The binder covers a mostly helical surface of a CdiI immunity protein domain-containing protein from Methylocystis echinoides, where nonpolar and aromatic side chains lie among glutamates and short loops.

Target sequence: MATPKNSPDFDMLTAFFCPYAEEIYGSIENMIDAGWEGLVEGEATRARAFIDDLLSGDYTENDLREVWRKSKAAASPFRGAIGSCRAFLTLMRDRCPESRKDP

The starting design is an 83-residue minibinder: MKEKLEKEIEKVKKKIEKEKEEYEKTMKEAREKKEKLKKSKDPADREKYRKKIKKKRKELVKMLKKISEEYEELPELKEELAQ

All structures and outcomes here are predicted by a model, and none has been checked by experiment. Each round is compared with the reference, the best design so far. Replacements are always in the binder, while three-letter names denote target residues unless marked as the binder's.

## Round 1

Lysine 20, which hydrogen-bonds to the Glu23 backbone, changes to isoleucine, and arginine 57 to lysine. The arginine packs against Met12, Phe16 and Gly38, bonds to the Gly38 backbone and forms a salt bridge with Glu43.

Computed binding goes down. Isoleucine loses the hydrogen bond, while the new lysine keeps arginine's polar links but leaves Phe16. Either change could be responsible.

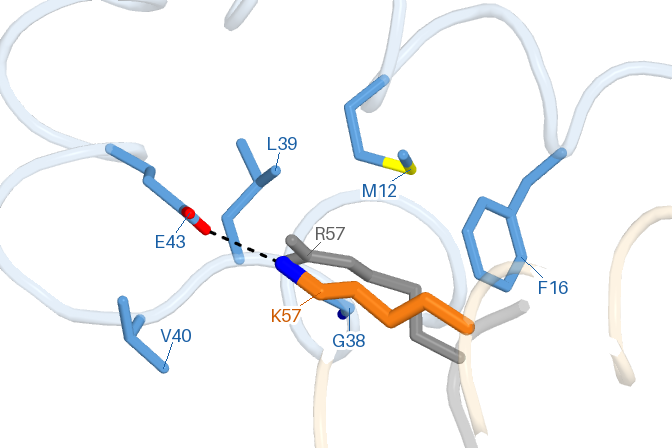
Arginine 57 to lysine near Met12, Phe16, Gly38 and Glu43, with the old side chain gray, the new one orange and target residues blue. Here and below, any dashes link polar atoms that lie close in one sampled model; the text goes by what most predictions agree on, which may be fewer bonds.

## Round 2

The replacements are methionine 27 to tryptophan, lysine 34 to arginine and tyrosine 71 to methionine. The original residues respectively graze Ala34 and Glu37, bond to the Glu37 backbone, and rest on Tyr20, Glu23 and Ile24.

The variant scores level with the reference. Tryptophan packs on Phe16, Ala34 and Glu37, and methionine keeps tyrosine's partners. Arginine adds a backbone bond to Leu39 but approaches the like-charged Arg100, so gains and costs may cancel.

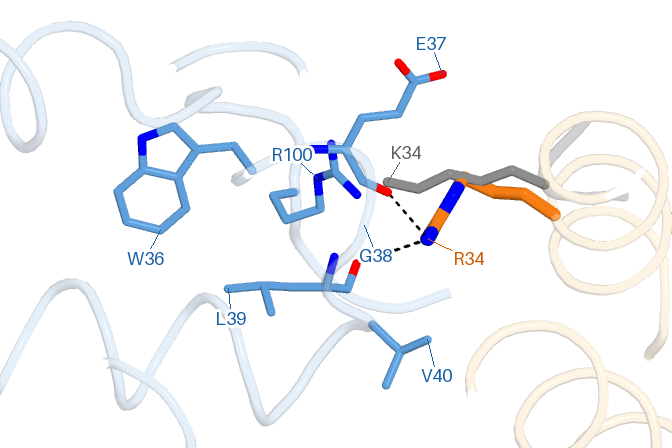
Lysine 34 to arginine beside Glu37, Leu39 and Arg100.

## Round 3

Tyrosine 71, lying across Tyr20, Glu23 and Ile24, changes to asparagine, and proline 75, at the fringe of Tyr20, to valine.

The modelled interface is essentially unchanged. Both new residues pack on Tyr20, and valine may offset asparagine's shorter reach.

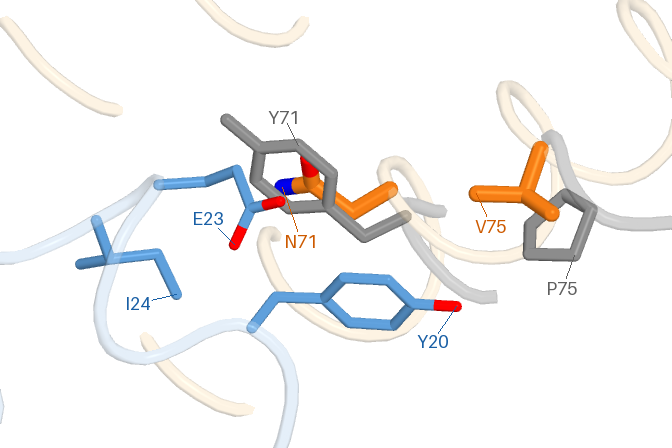
Tyrosine 71 to asparagine and proline 75 to valine, with Tyr20, Glu23 and Ile24.

## Round 4

This round changes glutamate 24 to aspartate, arginine 31 to alanine and glutamate 72 to aspartate. Position 24 has no stable contact, the arginine forms a salt bridge with Glu37, and glutamate 72 packs on and hydrogen-bonds to Tyr20.

Computed binding holds steady. Aspartate 72 preserves both interactions with Tyr20, while alanine gives up the salt bridge, which appears dispensable here.

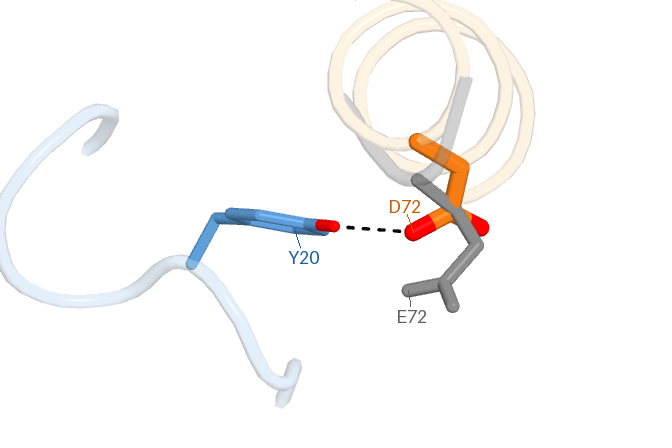
Glutamate 72 to aspartate next to Tyr20.

## Round 5

Lysine 34 changes to phenylalanine, isoleucine 67 to methionine and tyrosine 71 to methionine. These sites meet the Glu37 backbone, Ile24, and the Tyr20, Glu23 and Ile24 patch, respectively.

The modelled interface deteriorates sharply. Methionine 67 stays on Ile24, but methionine 71 does not, and phenylalanine cannot donate lysine's hydrogen bond. Since methionine 71 was tolerated in round 2, that lost bond is a plausible cause.

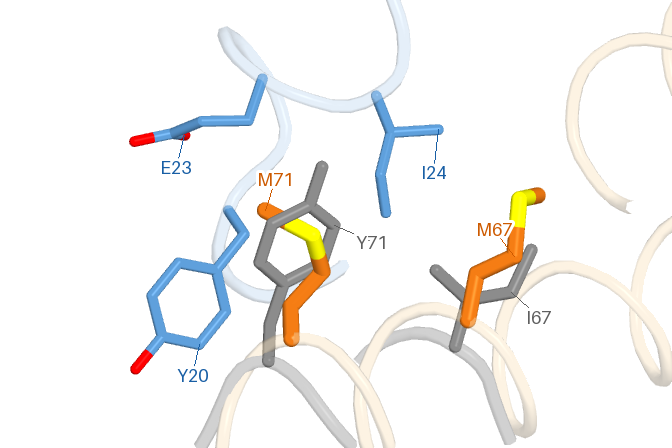
Tyrosine 71 to methionine and isoleucine 67 to methionine, near Tyr20, Glu23 and Ile24.

## Round 6

The replacements are arginine 57 to glutamine, leucine 64 to tyrosine and tyrosine 71 to glycine. The arginine links Gly38 and Glu43, the leucine packs on Phe16 and Tyr25, and the tyrosine covers Tyr20, Glu23 and Ile24.

By the model, the variant is far less likely to bind. It has no reliable placement on the target, so contacts cannot explain the result, though losing a charge and a large ring together may be too much.

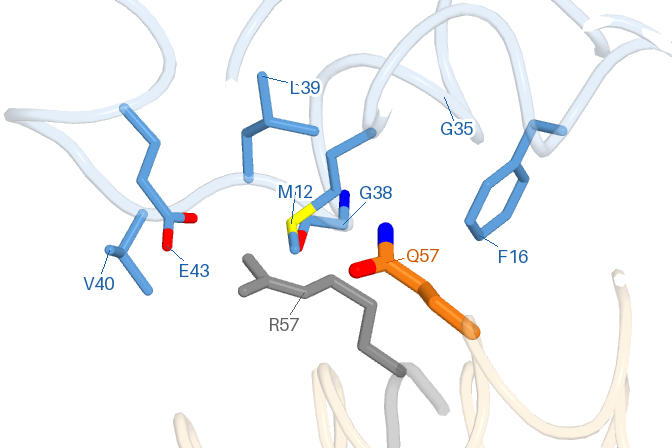
Arginine 57 to glutamine, with Met12, Phe16, Gly38 and Glu43.

## Round 7

Tyrosine 71 changes to aspartate and glutamate 72 to leucine. Both originally touch Tyr20, and the tyrosine also reaches Glu23 and Ile24.

Computed binding goes down steeply. Aspartate puts a negative charge near Glu23, and leucine makes no lasting contact. Neutral asparagine was tolerated at 71, so repulsion probably contributes, along with the lost bond to Tyr20.

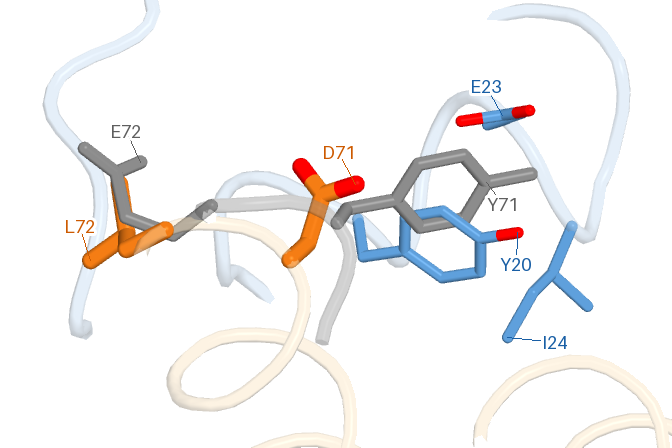
Tyrosine 71 to aspartate and glutamate 72 to leucine, beside Tyr20, Glu23 and Ile24.

## Round 8

Lysine 34, bonded to the Glu37 backbone, changes to tyrosine, and valine 61, seated on Ala15 and Phe16, to glutamate.

This design scores far below the reference, and the model cannot settle on a bound arrangement. Both a ring at 34 and a charge against a nonpolar patch are plausible liabilities.

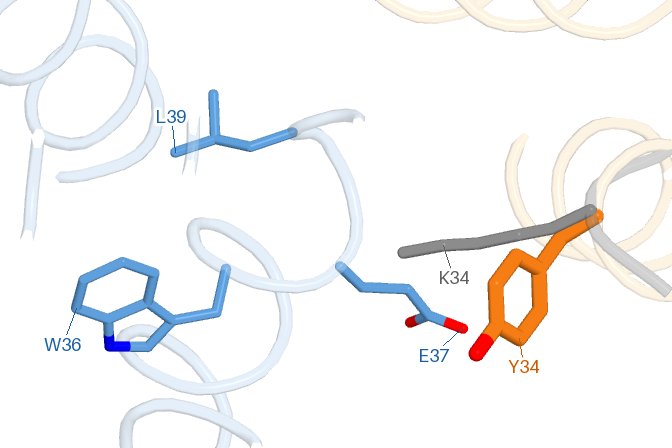
Lysine 34 to tyrosine near Trp36, Glu37 and Leu39, with the variant overlaid on the earlier design's pose.

## Round 9

Methionine 1, which has no stable target contact, changes to serine, and arginine 50, which packs on Val40, to tyrosine.

The modelled interface improves, and the variant becomes the reference. Tyrosine packs on both Val40 and Glu43 and hydrogen-bonds to the latter. A ring with a polar tip suits this mixed surface and probably explains the gain, as serine makes no contact.

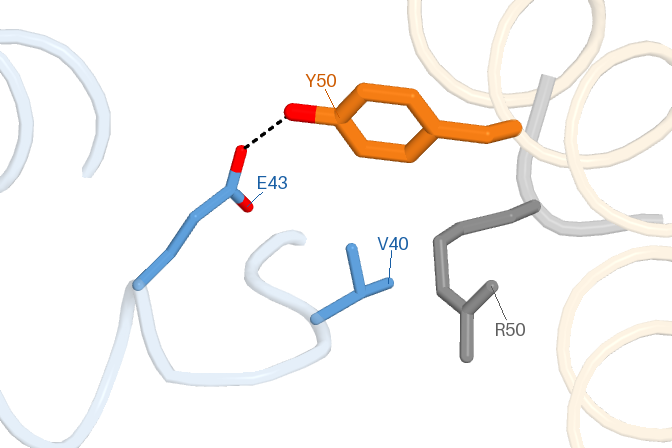
Arginine 50 to tyrosine beside Val40 and Glu43.

## Round 10

Alanine 30 changes to isoleucine and arginine 46 to phenylalanine. Neither original residue touches the target consistently.

Computed binding goes up, and both replacements are carried forward. Isoleucine only brushes Glu37 and phenylalanine has no steady partner, so the contacts leave the gain unexplained.

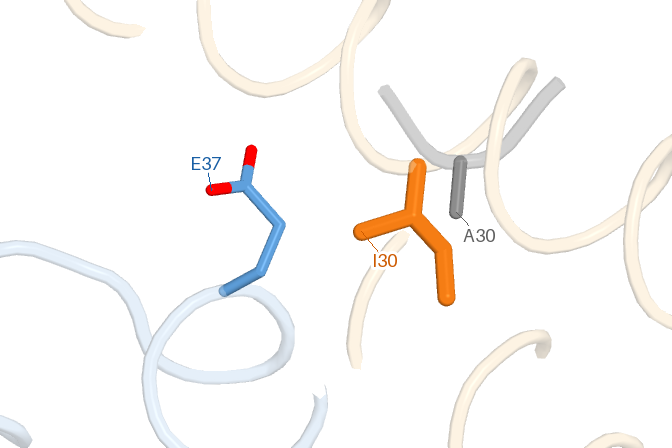
Alanine 30 to isoleucine near Glu37.

## Round 11

The replacements are lysine 2 to asparagine, leucine 60 to alanine and proline 75 to serine. The lysine is off the interface, the leucine packs on Phe16, and the proline skims Tyr20.

The design is more likely to bind, by the model, and is the new reference. Alanine largely withdraws from Phe16, and the binder's Val61 packs against that ring. Less crowding or a more regular helix without proline might help, but neither effect is isolated.

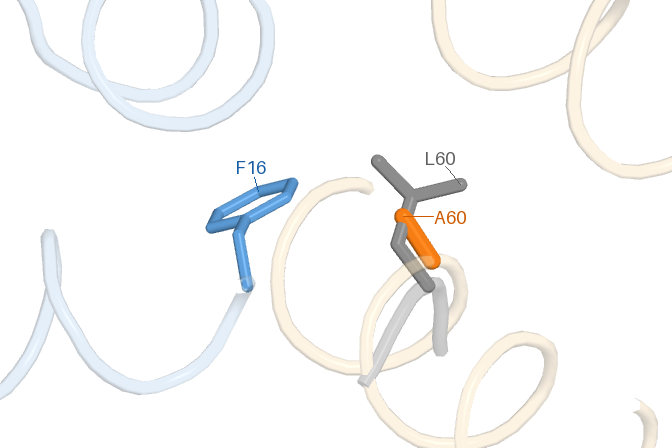
Leucine 60 to alanine next to Phe16.

## Round 12

Arginine 57 changes to tyrosine, leucine 64 to methionine and glutamate 72 to arginine. Their current partners are Met12, Gly38 and Glu43; Phe16 and Tyr25; and Tyr20, respectively.

The variant scores below the reference. Tyrosine bonds to the Met12 backbone, methionine shifts from Phe16 toward Cys18 and Ile24, and arginine 72 loses the Tyr20 hydrogen bond. The binder's Lys54 takes over the links to Gly38 and Glu43, apparently without making up the losses.

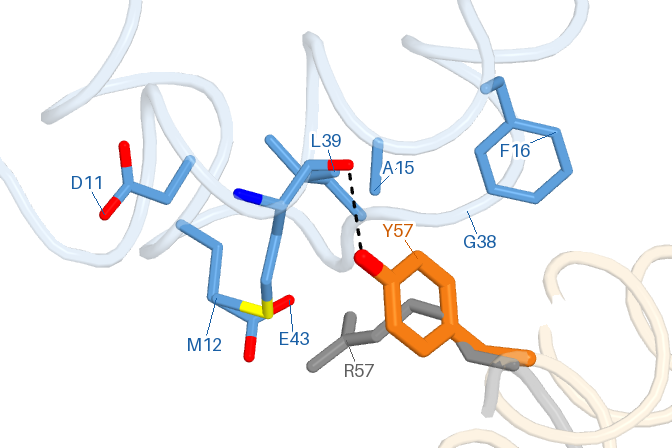
Arginine 57 to tyrosine among Met12, Phe16, Gly38 and Glu43.

## Round 13

Arginine 57, tied to Gly38 and Glu43, changes to phenylalanine. It is paired with tyrosine 71 to methionine, at a site that now also bonds to the Glu23 backbone.

Computed binding goes down. Phenylalanine packs on Met12, Ala15, Phe16 and Gly38, and methionine keeps tyrosine's packing, but both forfeit the polar links. Although the binder's Lys54 again steps in, broader nonpolar contact seems a poor exchange.

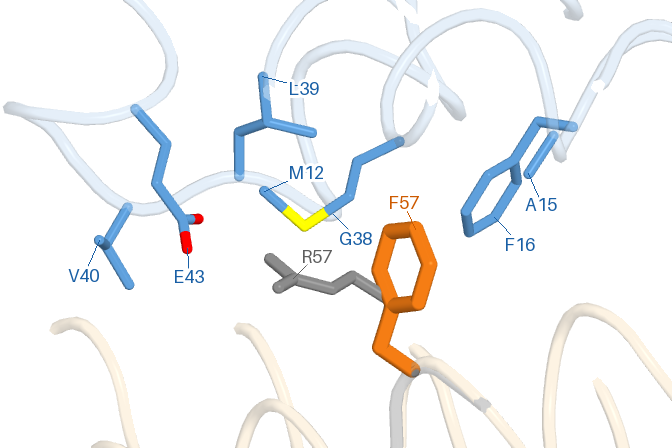
Arginine 57 to phenylalanine, with Met12, Ala15, Phe16, Gly38 and Glu43.

## Round 14

Arginine 31, salt-bridged to Glu37, changes to tyrosine, and isoleucine 53, packed on Val40, to glutamine.

The modelled interface deteriorates. Tyrosine rests on Glu37 without a salt bridge, and glutamine scarcely reaches Val40. Because round 4 tolerated losing that bridge, weaker nonpolar packing at 53 is the likelier cause.

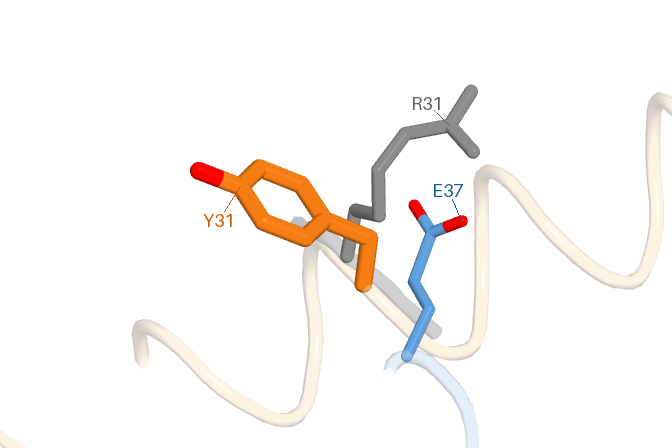
Arginine 31 to tyrosine beside Glu37.

## Round 15

This round changes arginine 57 to isoleucine, valine 61 to tyrosine and leucine 64 to tyrosine. The arginine holds Gly38 and Glu43, while the other two share Phe16 and touch Ala15 and Tyr25, respectively.

The variant is much less likely to bind, by the model. Tyrosine 64 gains backbone bonds to Phe16 and Cys18, but isoleucine lacks arginine's polar links and the binder's Tyr50 leaves Glu43. The bulky rings may be pushing the helix out of position.

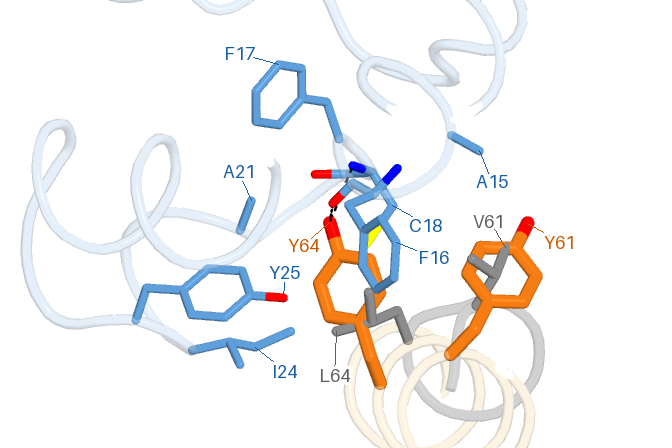
Leucine 64 to tyrosine and valine 61 to tyrosine, near Ala15, Phe16, Cys18, Ile24 and Tyr25.

## Round 16

The replacements are methionine 27 to isoleucine, tyrosine 50 to valine and leucine 64 to histidine. Methionine and leucine both pack on Phe16, the leucine also on Tyr25, and the tyrosine spans Val40 and Glu43.

Computed binding goes down. Histidine bonds to Tyr25 and the Ala15 backbone, but isoleucine loses Phe16 and valine loses Glu43. Those losses probably outweigh the new bonds.

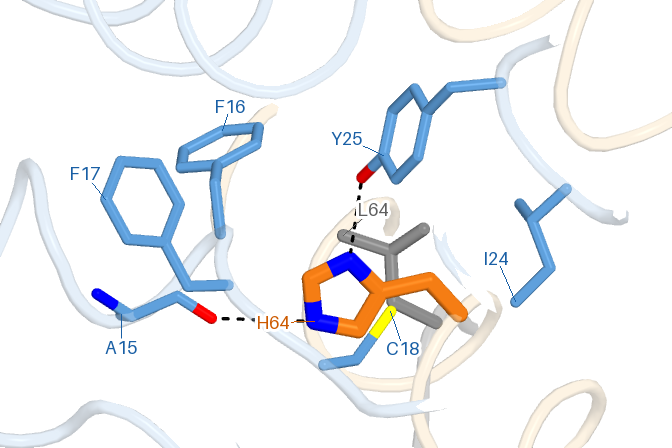
Leucine 64 to histidine, with Ala15, Phe16, Cys18 and Tyr25.

## Round 17

Lysine 38, without a steady partner, changes to tyrosine, and serine 68, bonded to the Pro19 backbone, to isoleucine.

The variant scores about the same as the reference, which is retained. Tyrosine engages Glu41, and isoleucine trades the hydrogen bond for packing on Cys18 and Pro19. The binder's Leu64 leaves Tyr25, so contacts appear redistributed without net benefit.

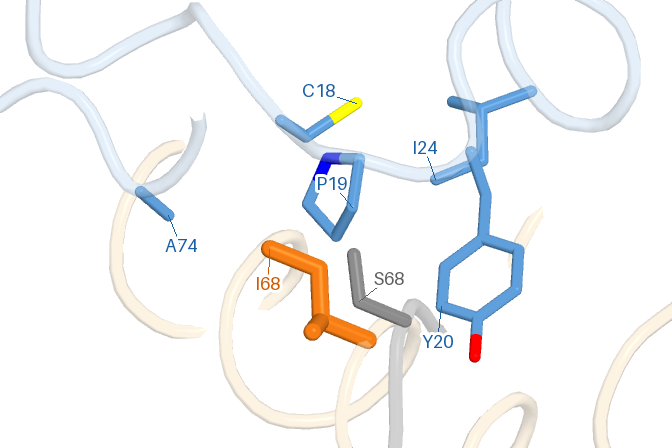
Serine 68 to isoleucine beside Cys18, Pro19 and Tyr20.

## Round 18

Lysine 20, which bonds to the Glu23 backbone and packs on Ile24, changes to methionine. Isoleucine 30, at the edge of Glu37, changes to leucine.

The modelled interface neither improves nor deteriorates. Methionine keeps only the Ile24 packing, and leucine remains peripheral. The bond from position 20 thus seems optional, which points toward position 57 as the cause in round 1.

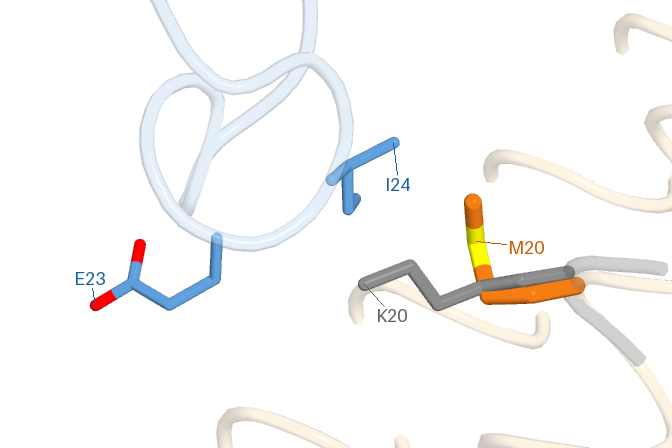
Lysine 20 to methionine near Glu23 and Ile24.

## Round 19

Lysine 34, now bonded to the Glu37 and Leu39 backbones, changes to leucine, and tyrosine 50, bonded to Glu43, to serine. Both also pack on Val40.

The design scores below the reference. Leucine keeps the packing without the backbone bonds, and serine is too short to reach Glu43. Both losses probably matter.

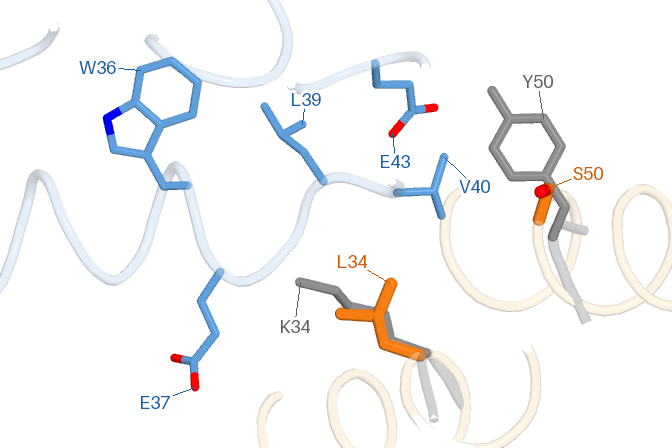
Lysine 34 to leucine and tyrosine 50 to serine, with Glu37, Leu39, Val40 and Glu43.

## What the predictions favor

The best design is that of round 11, with computed binding far above the start and a confidently predicted interface. It carries the binder replacements Ser1, Asn2, Ile30, Phe46, Tyr50, Ala60 and Ser75.

Final sequence: SNEKLEKEIEKVKKKIEKEKEEYEKTMKEIREKKEKLKKSKDPADFEKYYKKIKKKRKEAVKMLKKISEEYEELSELKEELAQ

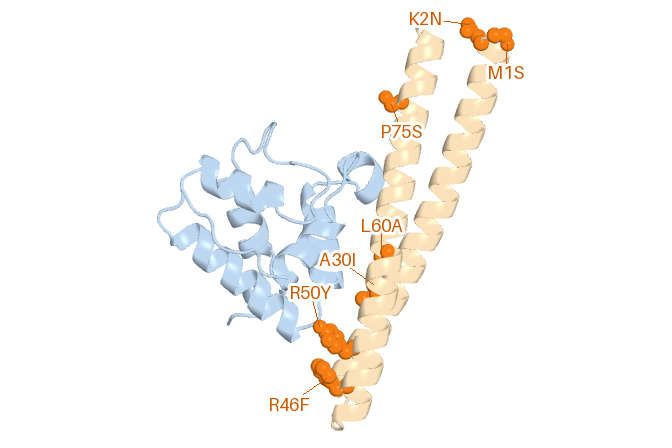
The final complex, with the target pale blue, the binder pale orange and side chains that differ from the start as orange spheres.

Along the target's Glu37 to Glu43 stretch, the predictions favor a long, positive hydrogen-bond donor at binder position 34, arginine at 57 for Gly38 and Glu43, and tyrosine at 50 for Val40 and Glu43, supported by nonpolar isoleucine at 53. Around Phe16, they favor modest aliphatic side chains at 61 and 64, with alanine sufficient at 60. Near Tyr20 and Glu23, position 71 accepts several neutral side chains, while 72 does best with a carboxylate that bonds to Tyr20. Positions 20, 31 and 68 appear more forgiving.

Most replacements were tried in combination, so individual attributions remain inferences. With that caveat, the predictions argue against replacing arginine 57, aromatic or purely nonpolar residues at 34, small residues at 50, rings at 61 or 64, and negative charge at 61 or 71.